Mutating a minibinder against a bacterial globin

The target is a globin from the Terrabacteria group.

Target sequence: MDPVGLVYKAIGSDEPFYRLVEHFYAGVEKDPILRPLYPEDLAPGKEHLALFLIQRTGGRQTYSEQRGHPRMRQRHMPFKIGRKERDAWIKNMDAALDAVPEFAPHAQTMREFFDSFATFMINQPE

Starting binder: QKKKKSNRELMKDLMRQLLNQEYAARGEGQPPTFADFQDLYFELVDKGYIDSNAEVTKEGLERFAKEYGLKLQQ

Predicted starting complex, target first:
Amino acid sequence: MDPVGLVYKAIGSDEPFYRLVEHFYAGVEKDPILRPLYPEDLAPGKEHLALFLIQRTGGRQTYSEQRGHPRMRQRHMPFKIGRKERDAWIKNMDAALDAVPEFAPHAQTMREFFDSFATFMINQPE
Amino acid sequence: QKKKKSNRELMKDLMRQLLNQEYAARGEGQPPTFADFQDLYFELVDKGYIDSNAEVTKEGLERFAKEYGLKLQQ
């Protein structure tokens, strides 16, 4: 059983997912730890995340139309993600979940999902 | 002494390769950012290469690498 996959049906519409993402990225925009990690224009990331969450939680399948492409070049990884960045990401997402009442019954489910992502992205040794 | 990379570390290596391929194919624009990695992570969850607990299997790594023409190295 996949409790994340049931959230959309319980909420019933797209709009709360867009509000969640708006709150999260509003937090990113003013967070000095996170802001440098994101591009100047946040709009594409908002749309991508909202569509992903709608699909991942059992909504419409709009997100699935995408692809990689076939060239290898010199790697470029200028950013570092440690506990500080992880904690900031989680803080902003927790605040967003708190700000959207439709997510209140699903907060633990969504937090566990997001916690796994944030921890996965750590790339600094202890 | 060499340390063996975990499946999660190998997945992150593959993700970097894929994003660098995309950047190179465009021939212009900005290099990949954390936002691009964030987007890709959730795509890989959608496609089943990363599960809801951020676990990655060796079979998933091999399938992802083969499907996207990536080099899986330890």
């Amino acid at each position: 059983m996949d409790p994340v996959g049931l959230v959309y049906k319980a909420i019933g519409s797209d709009e709360p997912f867009y509000r969640l993402v708006e709150h999260f990225y509003a937090g990113v925009e003013k967070d000095p730890i996170l802001r440098p990690l994101y591009p100047e224009d946040l709009a594409p990331g908002k749309e991508h995340l909202a569509l992903f969450l709608i699909q991942r939680t059992g909504g419409r399948q709009t997100y699935s139309e995408q692809r990689g492409h076939p060239r290898m070049r010199q790697r470029h990884m200028p950013f570092k993600i440690g506990r500080k960045e992880r904690d900031a990401w989680i803080k902003n997402m927790d605040a967003a979940l708190d700000a959207v009442p439709e997510f209140a019954p699903h907060a633990q489910t969504m937090r566990e999902f997001f916690d796994s992502f944030a921890t996965f992205m750590i790339n600094q040794p202890e | 002494q060499k340390k063996k990379k975990s499946n999660r570390e190998l997945m992150k290596d593959l993700m970097r390769q894929l994003l660098n391929q995309e950047y190179a194919a465009r021939g212009e624009g900005q290099p990949p950012t954390f936002a691009d990695f964030q987007d890709l992570y959730f795509e890989l969850v959608d496609k089943g290469y990363i599960d809801s607990n951020a676990e990655v299997t060796k079979e998933g790594l091999e399938r992802f690498a083969k499907e996207y023409g990536l080099k899986l190295q330890q």

Every structure and binding outcome here is a computed prediction, not a measurement.

Candidate 1. A quick pass on binder mutations Q21->L and Q38->E predicts weaker binding than the starting design. Binder Q38 hydrogen-bonds to target Y25, Y38 and W89, while binder Q21 rests against target P70, R71 and M72. The mutant cannot be placed reliably on the target. Burying a charged glutamate among aromatic rings is a plausible cost, though the leucine may contribute too.

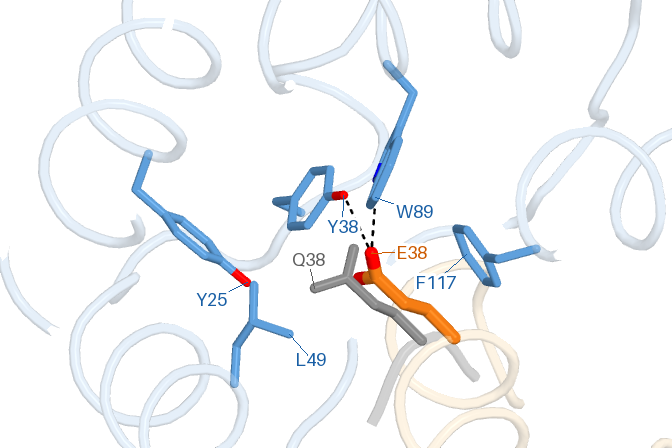
Q38->E near target Y25, Y38 and W89, with the old side chain gray, the new one orange and target residues blue. Throughout, dashed lines are the polar contacts of just the one model drawn; the text follows the consensus of the predictions, so the two can differ.

Candidate 2. With M15->Y, F42->H and D46->M, predicted binding weakens. In the starting design, binder M15 touches target F120, binder F42 sits among target L49, F52, F113, F114 and F117, and binder D46 hydrogen-bonds to target Q55. No trustworthy arrangement emerges for the mutant. A polar histidine looks ill suited to such a greasy pocket, but the three effects cannot be separated.

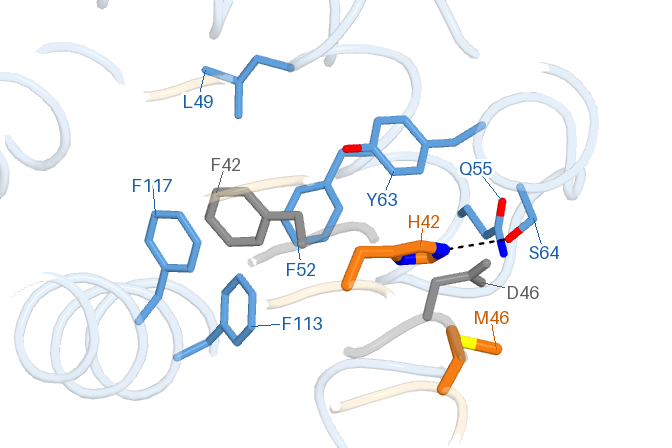
F42->H and D46->M, with target L49, F52, Q55, Y63, F113 and F117.

Candidate 3. Assessing V45->P and D46->S suggests poorer modelled binding. Binder V45 leans on target F52 and F113, and its neighbour D46 on target F52 and Y63. Where the replacements would sit is uncertain. Proline lacks the backbone NH that a helix uses for hydrogen bonding, so it may distort the end of the binder's second helix.

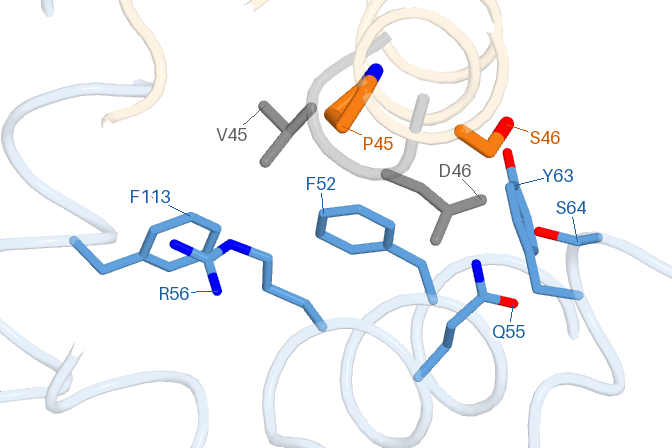
V45->P and D46->S beside target F52, Q55, Y63 and F113.

Candidate 4. On a quick pass, N20->Q and E22->F seem binding-neutral in the prediction. Both original residues lie in the binder's first helix and only graze the target. The glutamine now reaches target M77 and the phenylalanine meets target R67, but the binder shifts and its D46 loses touch with target F52. The gains and the loss may cancel. The starting design remains the best design so far.

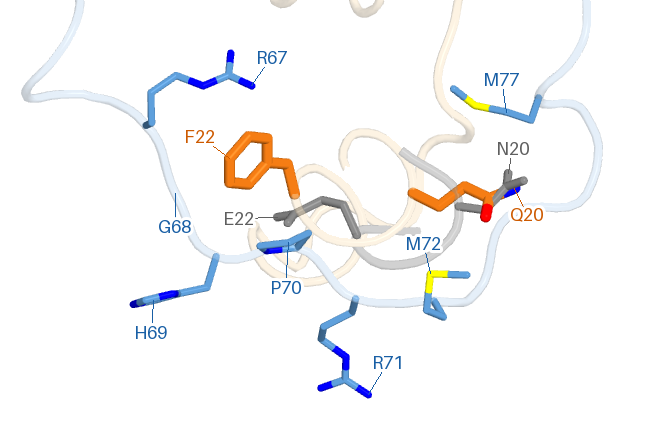
N20->Q and E22->F near target R67, H69, R71 and M77.

Candidate 5. With Y23->N and D46->A, predicted binding improves greatly. Binder position 23 makes no consistent target contact either way. Binder A46 still lies against target F52 and Y63 but gives up the hydrogen bond to target Q55. The binder resettles: its L19 meets target R71, and its E22 and E43 form salt bridges with that arginine, while contacts with target M72 and P39 and a hydrogen bond to target H48 drop out. Removing a charge beside aromatic rings may help, though neither mutation is tested alone. Both carry forward.

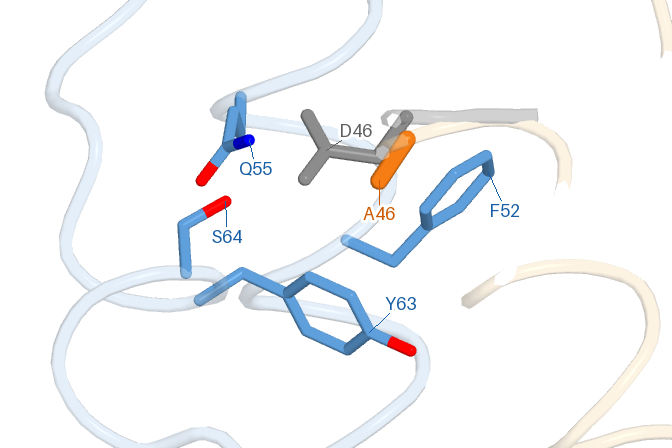
D46->A with target F52, Q55, Y63 and S64.

Candidate 6. Evaluating K12->V and Q38->M suggests far poorer computed binding than the best design so far. Binder K12 donates hydrogen bonds to the backbone of target F120 and I122, which a valine side chain cannot do. Methionine likewise cannot reproduce the bonds from binder Q38 to target Y25, Y38 and W89. Removing two polar anchors together may be why the mutant finds no convincing position.

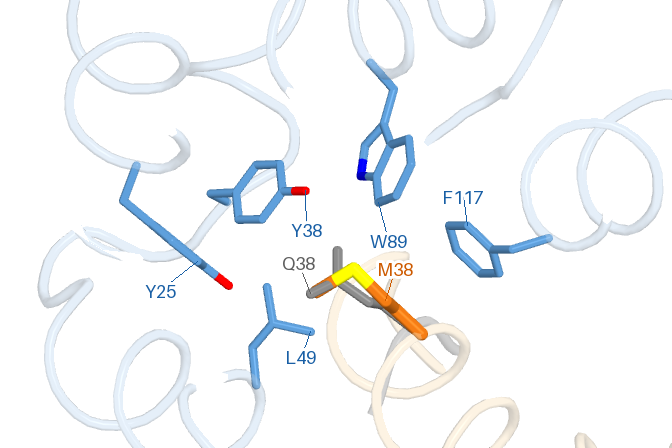
Q38->M among target Y25, Y38, L49, W89 and F117.

Candidate 7. A first look at R16->Y, T33->N and S52->D predicts a gain in binding. Binder R16 has no lasting partner, whereas the tyrosine lies against target F79 and hydrogen-bonds to target N123. Binder D52 turns a hydrogen bond with target R56 into a salt bridge and touches target F113, despite the like charge of target D2 nearby. Binder position 33 loses its contact with target Q74. Elsewhere, contacts with target P39 and H48 are restored, while binder L19, E22 and E43 let go of target R71. The tyrosine and aspartate are plausible contributors, but neither is isolated. All three mutations are kept.

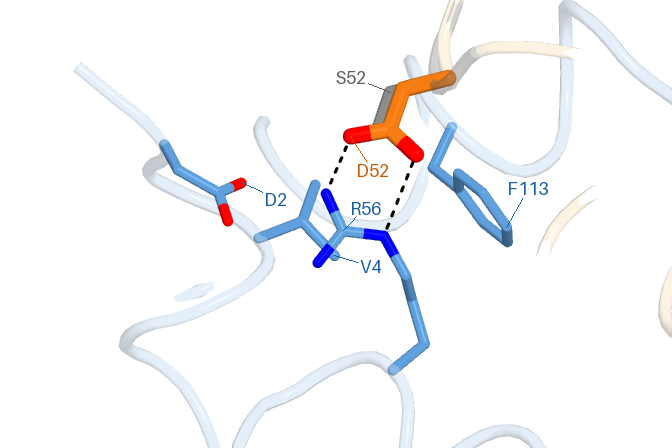
S52->D beside target D2, V4, R56 and F113.

Candidate 8. With K12->R and N53->K, binding is expected to weaken. Binder R12 still touches target F120 and bonds to its backbone, but misses the bond that lysine makes to target I122. Binder position 53 only brushes target S116 in either form. Lysine's compact tip may fit these backbone oxygens better, although the added charge at 53 could also matter.

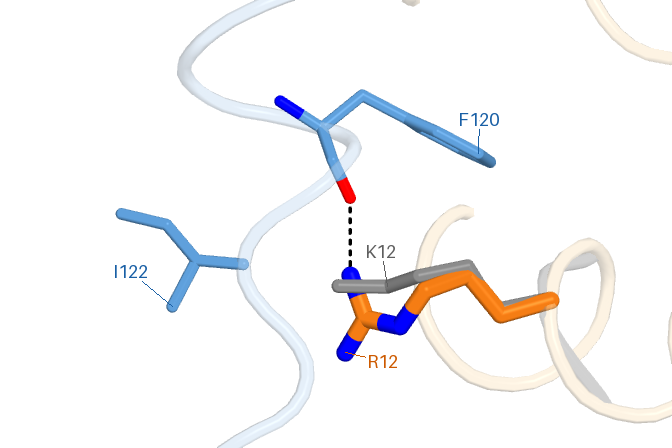
K12->R next to target F120 and I122.

Candidate 9. Modelling D39->F, E43->G and I50->K suggests much poorer binding. Binder D39 hydrogen-bonds to target H48, binder E43 has a backbone hydrogen bond with target Y63 and a salt bridge with target R67, and binder I50 skims target F120. The mutant's placement is too uncertain to read. Losing both acidic side chains and putting a flexible glycine in the helix could each do harm.

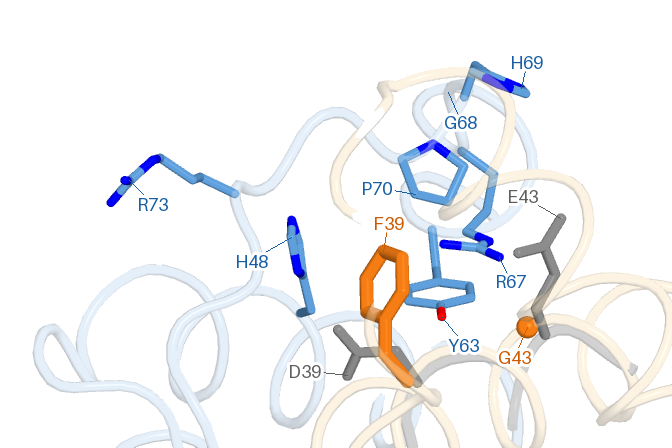
D39->F and E43->G near target H48, Y63 and R67.

Candidate 10. A quick pass on F42->Y and E43->Y predicts a large loss of binding. Binder Y42 keeps target L49, F52 and F117 but loses target F113. Binder Y43 trades the salt bridge with target R67 for contact with target P70, and packing against target Y38 and H48 also thins. The hydrophobic pocket may have no use for the extra hydroxyl at 42, though the lost charge pair offers another explanation.

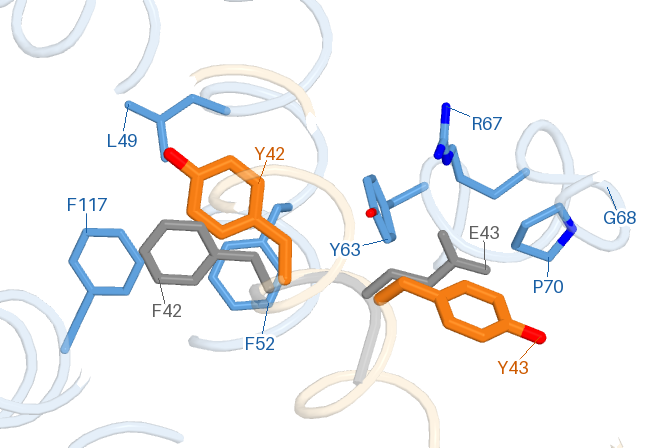
F42->Y and E43->Y with target L49, F52, Y63, R67, P70 and F117.

Candidate 11. With K12->L alone, modelled binding weakens. Leucine preserves the contact with target F120 but cannot make lysine's hydrogen bonds to the backbone of target F120 and I122. Binder R8 picks up bonds to both, apparently without making up the difference. This suggests that lysine's charged tip matters beyond the packing of its stem.

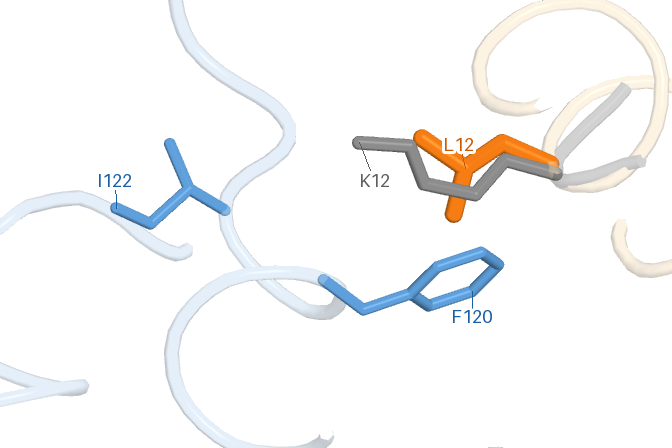
K12->L beside target F120 and I122.

Candidate 12. Assessing F37->M suggests better predicted binding. Methionine, in the binder's second helix, retains target F79 and M121 while releasing target F120. Binder L19, E22 and E43 regain their contacts with target R71, at the price of packing against target H48 and a backbone hydrogen bond with target S116. A flexible hydrophobic side chain may let the helices settle more comfortably than a rigid ring does. This becomes the best design so far.

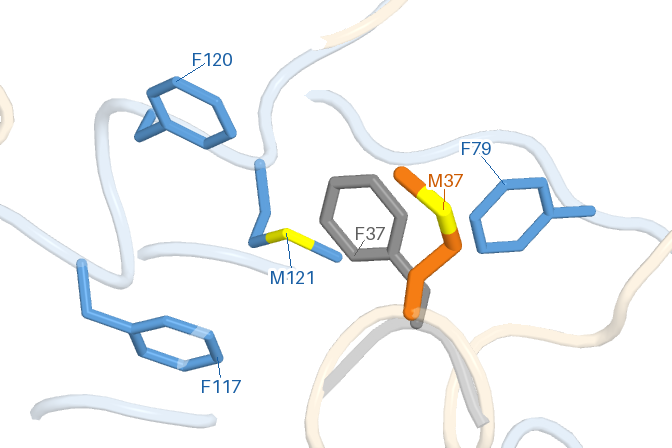
F37->M among target F79, F117, F120 and M121.

Candidate 13. At first pass, R8->L seems to hurt computed binding. Both side chains reach from the binder's first helix to target F120, and no other contact changes, so the contacts do not explain the result.

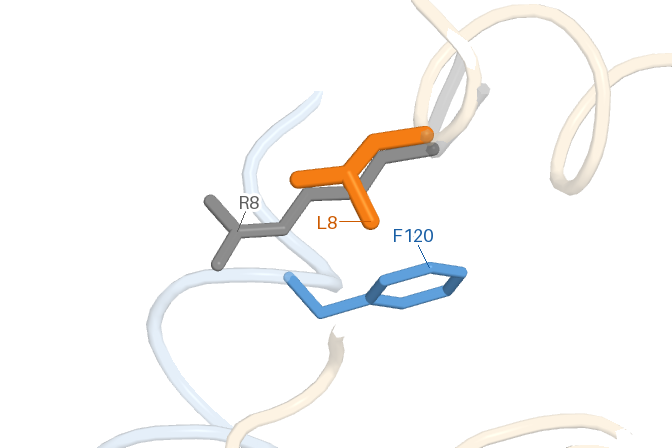
R8->L next to target F120.

Candidate 14. With M11->Y and M15->F, predicted binding weakens sharply. These binder methionines sit one helical turn apart, both against target F120, and the aromatic version yields no dependable complex. Two stiff rings may crowd a spot that flexible chains can wrap around, though either mutation might be responsible.

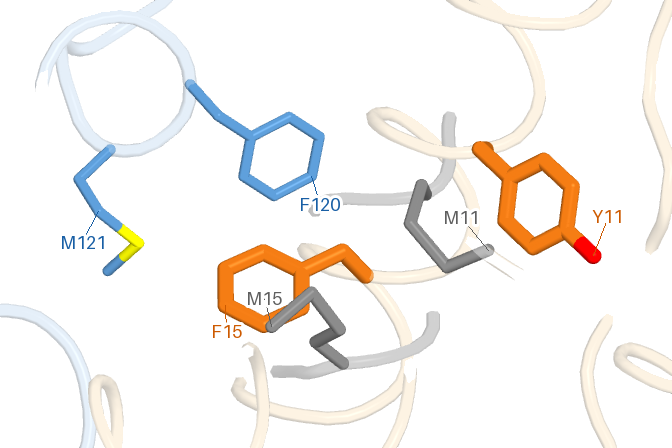
M11->Y and M15->F near target F120 and M121.

Candidate 15. Evaluating L40->I, Y41->L and A46->L suggests far poorer modelled binding. Binder position 40 stays at the fringe of target R71. Binder L41 keeps target F117 and F120 and adds M121, while binder L46 extends beyond target F52 and Y63 to Q55 and R56. Binder D39 gains contacts too, but binder L19, F34 and A35 lose target R71, W89 and Y38, respectively. Extra bulk at 46 may lever the helix out of place, although the combined mutations leave that open.

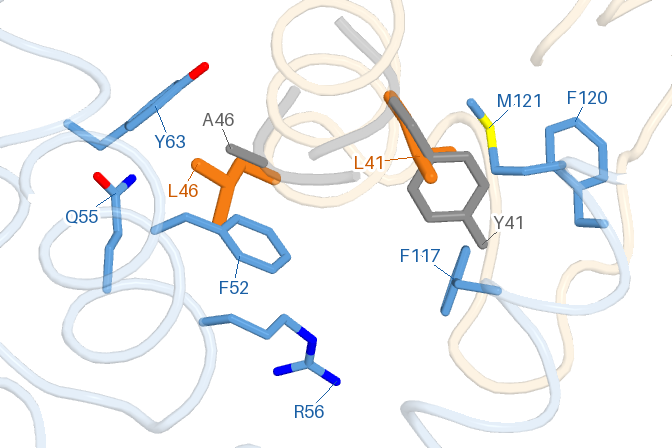
Y41->L and A46->L with target F52, Q55, R56, Y63, F117, F120 and M121.

Candidate 16. A quick check of F42->S predicts much weaker binding. Of phenylalanine's target partners L49, F52, F113 and F117, serine reaches only F52. Binder V45 and A46 also lose target F113 and F52, respectively, and new contacts with target M121 and R67 do not appear to compensate. As a single mutation, this is the clearest sign that the pocket needs filling.

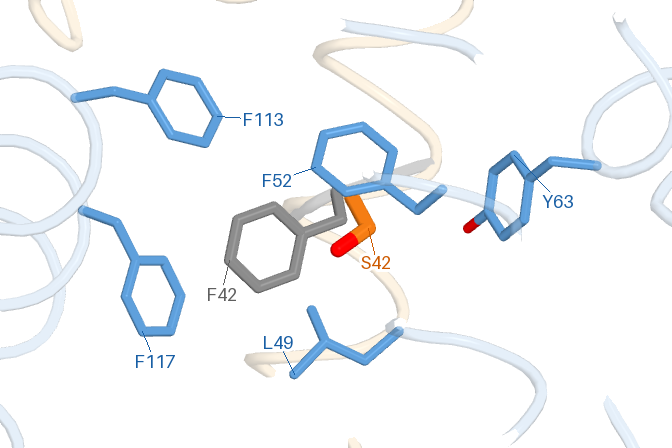
F42->S among target L49, F52, Y63, F113 and F117.

Candidate 17. With M37->S and D52->Y, expected binding falls steeply. Binder S37 loses target F79 and scarcely reaches target M121. Binder Y52 lies against target D2, R56 and F113 but cannot form the salt bridge to R56. Binder F34 also loses target F79, and the hold on target R71 loosens, despite new contacts with target Y63 and F120. The missing hydrophobic bulk and the missing charge may both count.

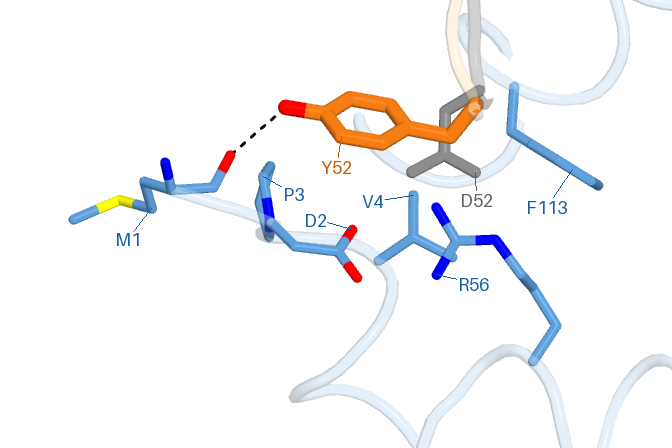
D52->Y beside target D2, V4, R56 and F113.

The best design overall is candidate 12, which carries R16->Y, Y23->N, T33->N, F37->M, D46->A and S52->D and is predicted to bind far better than the start.

Final binder: QKKKKSNRELMKDLMYQLLNQENAARGEGQPPNFADMQDLYFELVAKGYIDDNAEVTKEGLERFAKEYGLKLQQ

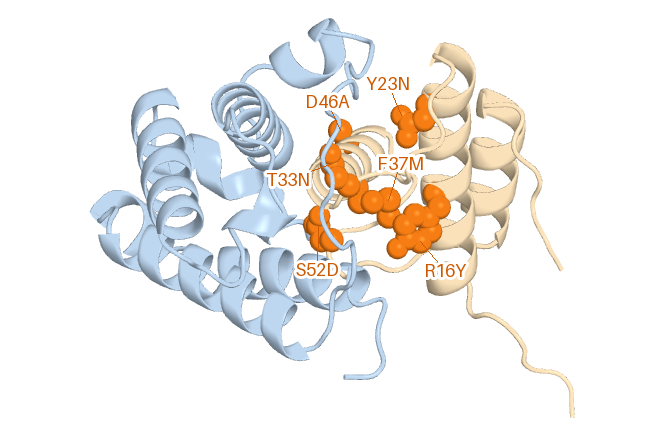
The final complex, with the target pale blue, the binder pale orange and side chains that differ from the start as orange spheres.

For this target, the predictions favor a mostly hydrophobic second helix with a few well-placed polar groups. Binder position 42 does best as phenylalanine, filling the pocket of target L49, F52, F113 and F117. Methionine beats phenylalanine at binder position 37, against target F79 and M121, and the best design has a small alanine at 46. Binder Q38 offers a neutral amide to target Y25, Y38 and W89, though it is only ever changed alongside another position. Binder F34, Y41 and V45 complete the hydrophobic face.

Around that core, the predictions favor binder R8, M11 and M15 against target F120, with binder K12 bonding to the target backbone there. The best design also sets binder Y16 against target F79 and N123, and matches acids to arginines: binder E22 and E43 with target R71, binder D36 with target R73, and binder D52 with target R56.

The clearest binder choices to avoid are serine at 42 and leucine at 8 or 12, each unfavorable on its own. Combined mutations argue more tentatively against polar rings at 42, aromatics at 11 and 15, extra bulk at 46, proline or glycine in the second helix, and giving up the amide at 38 or the acid at 52.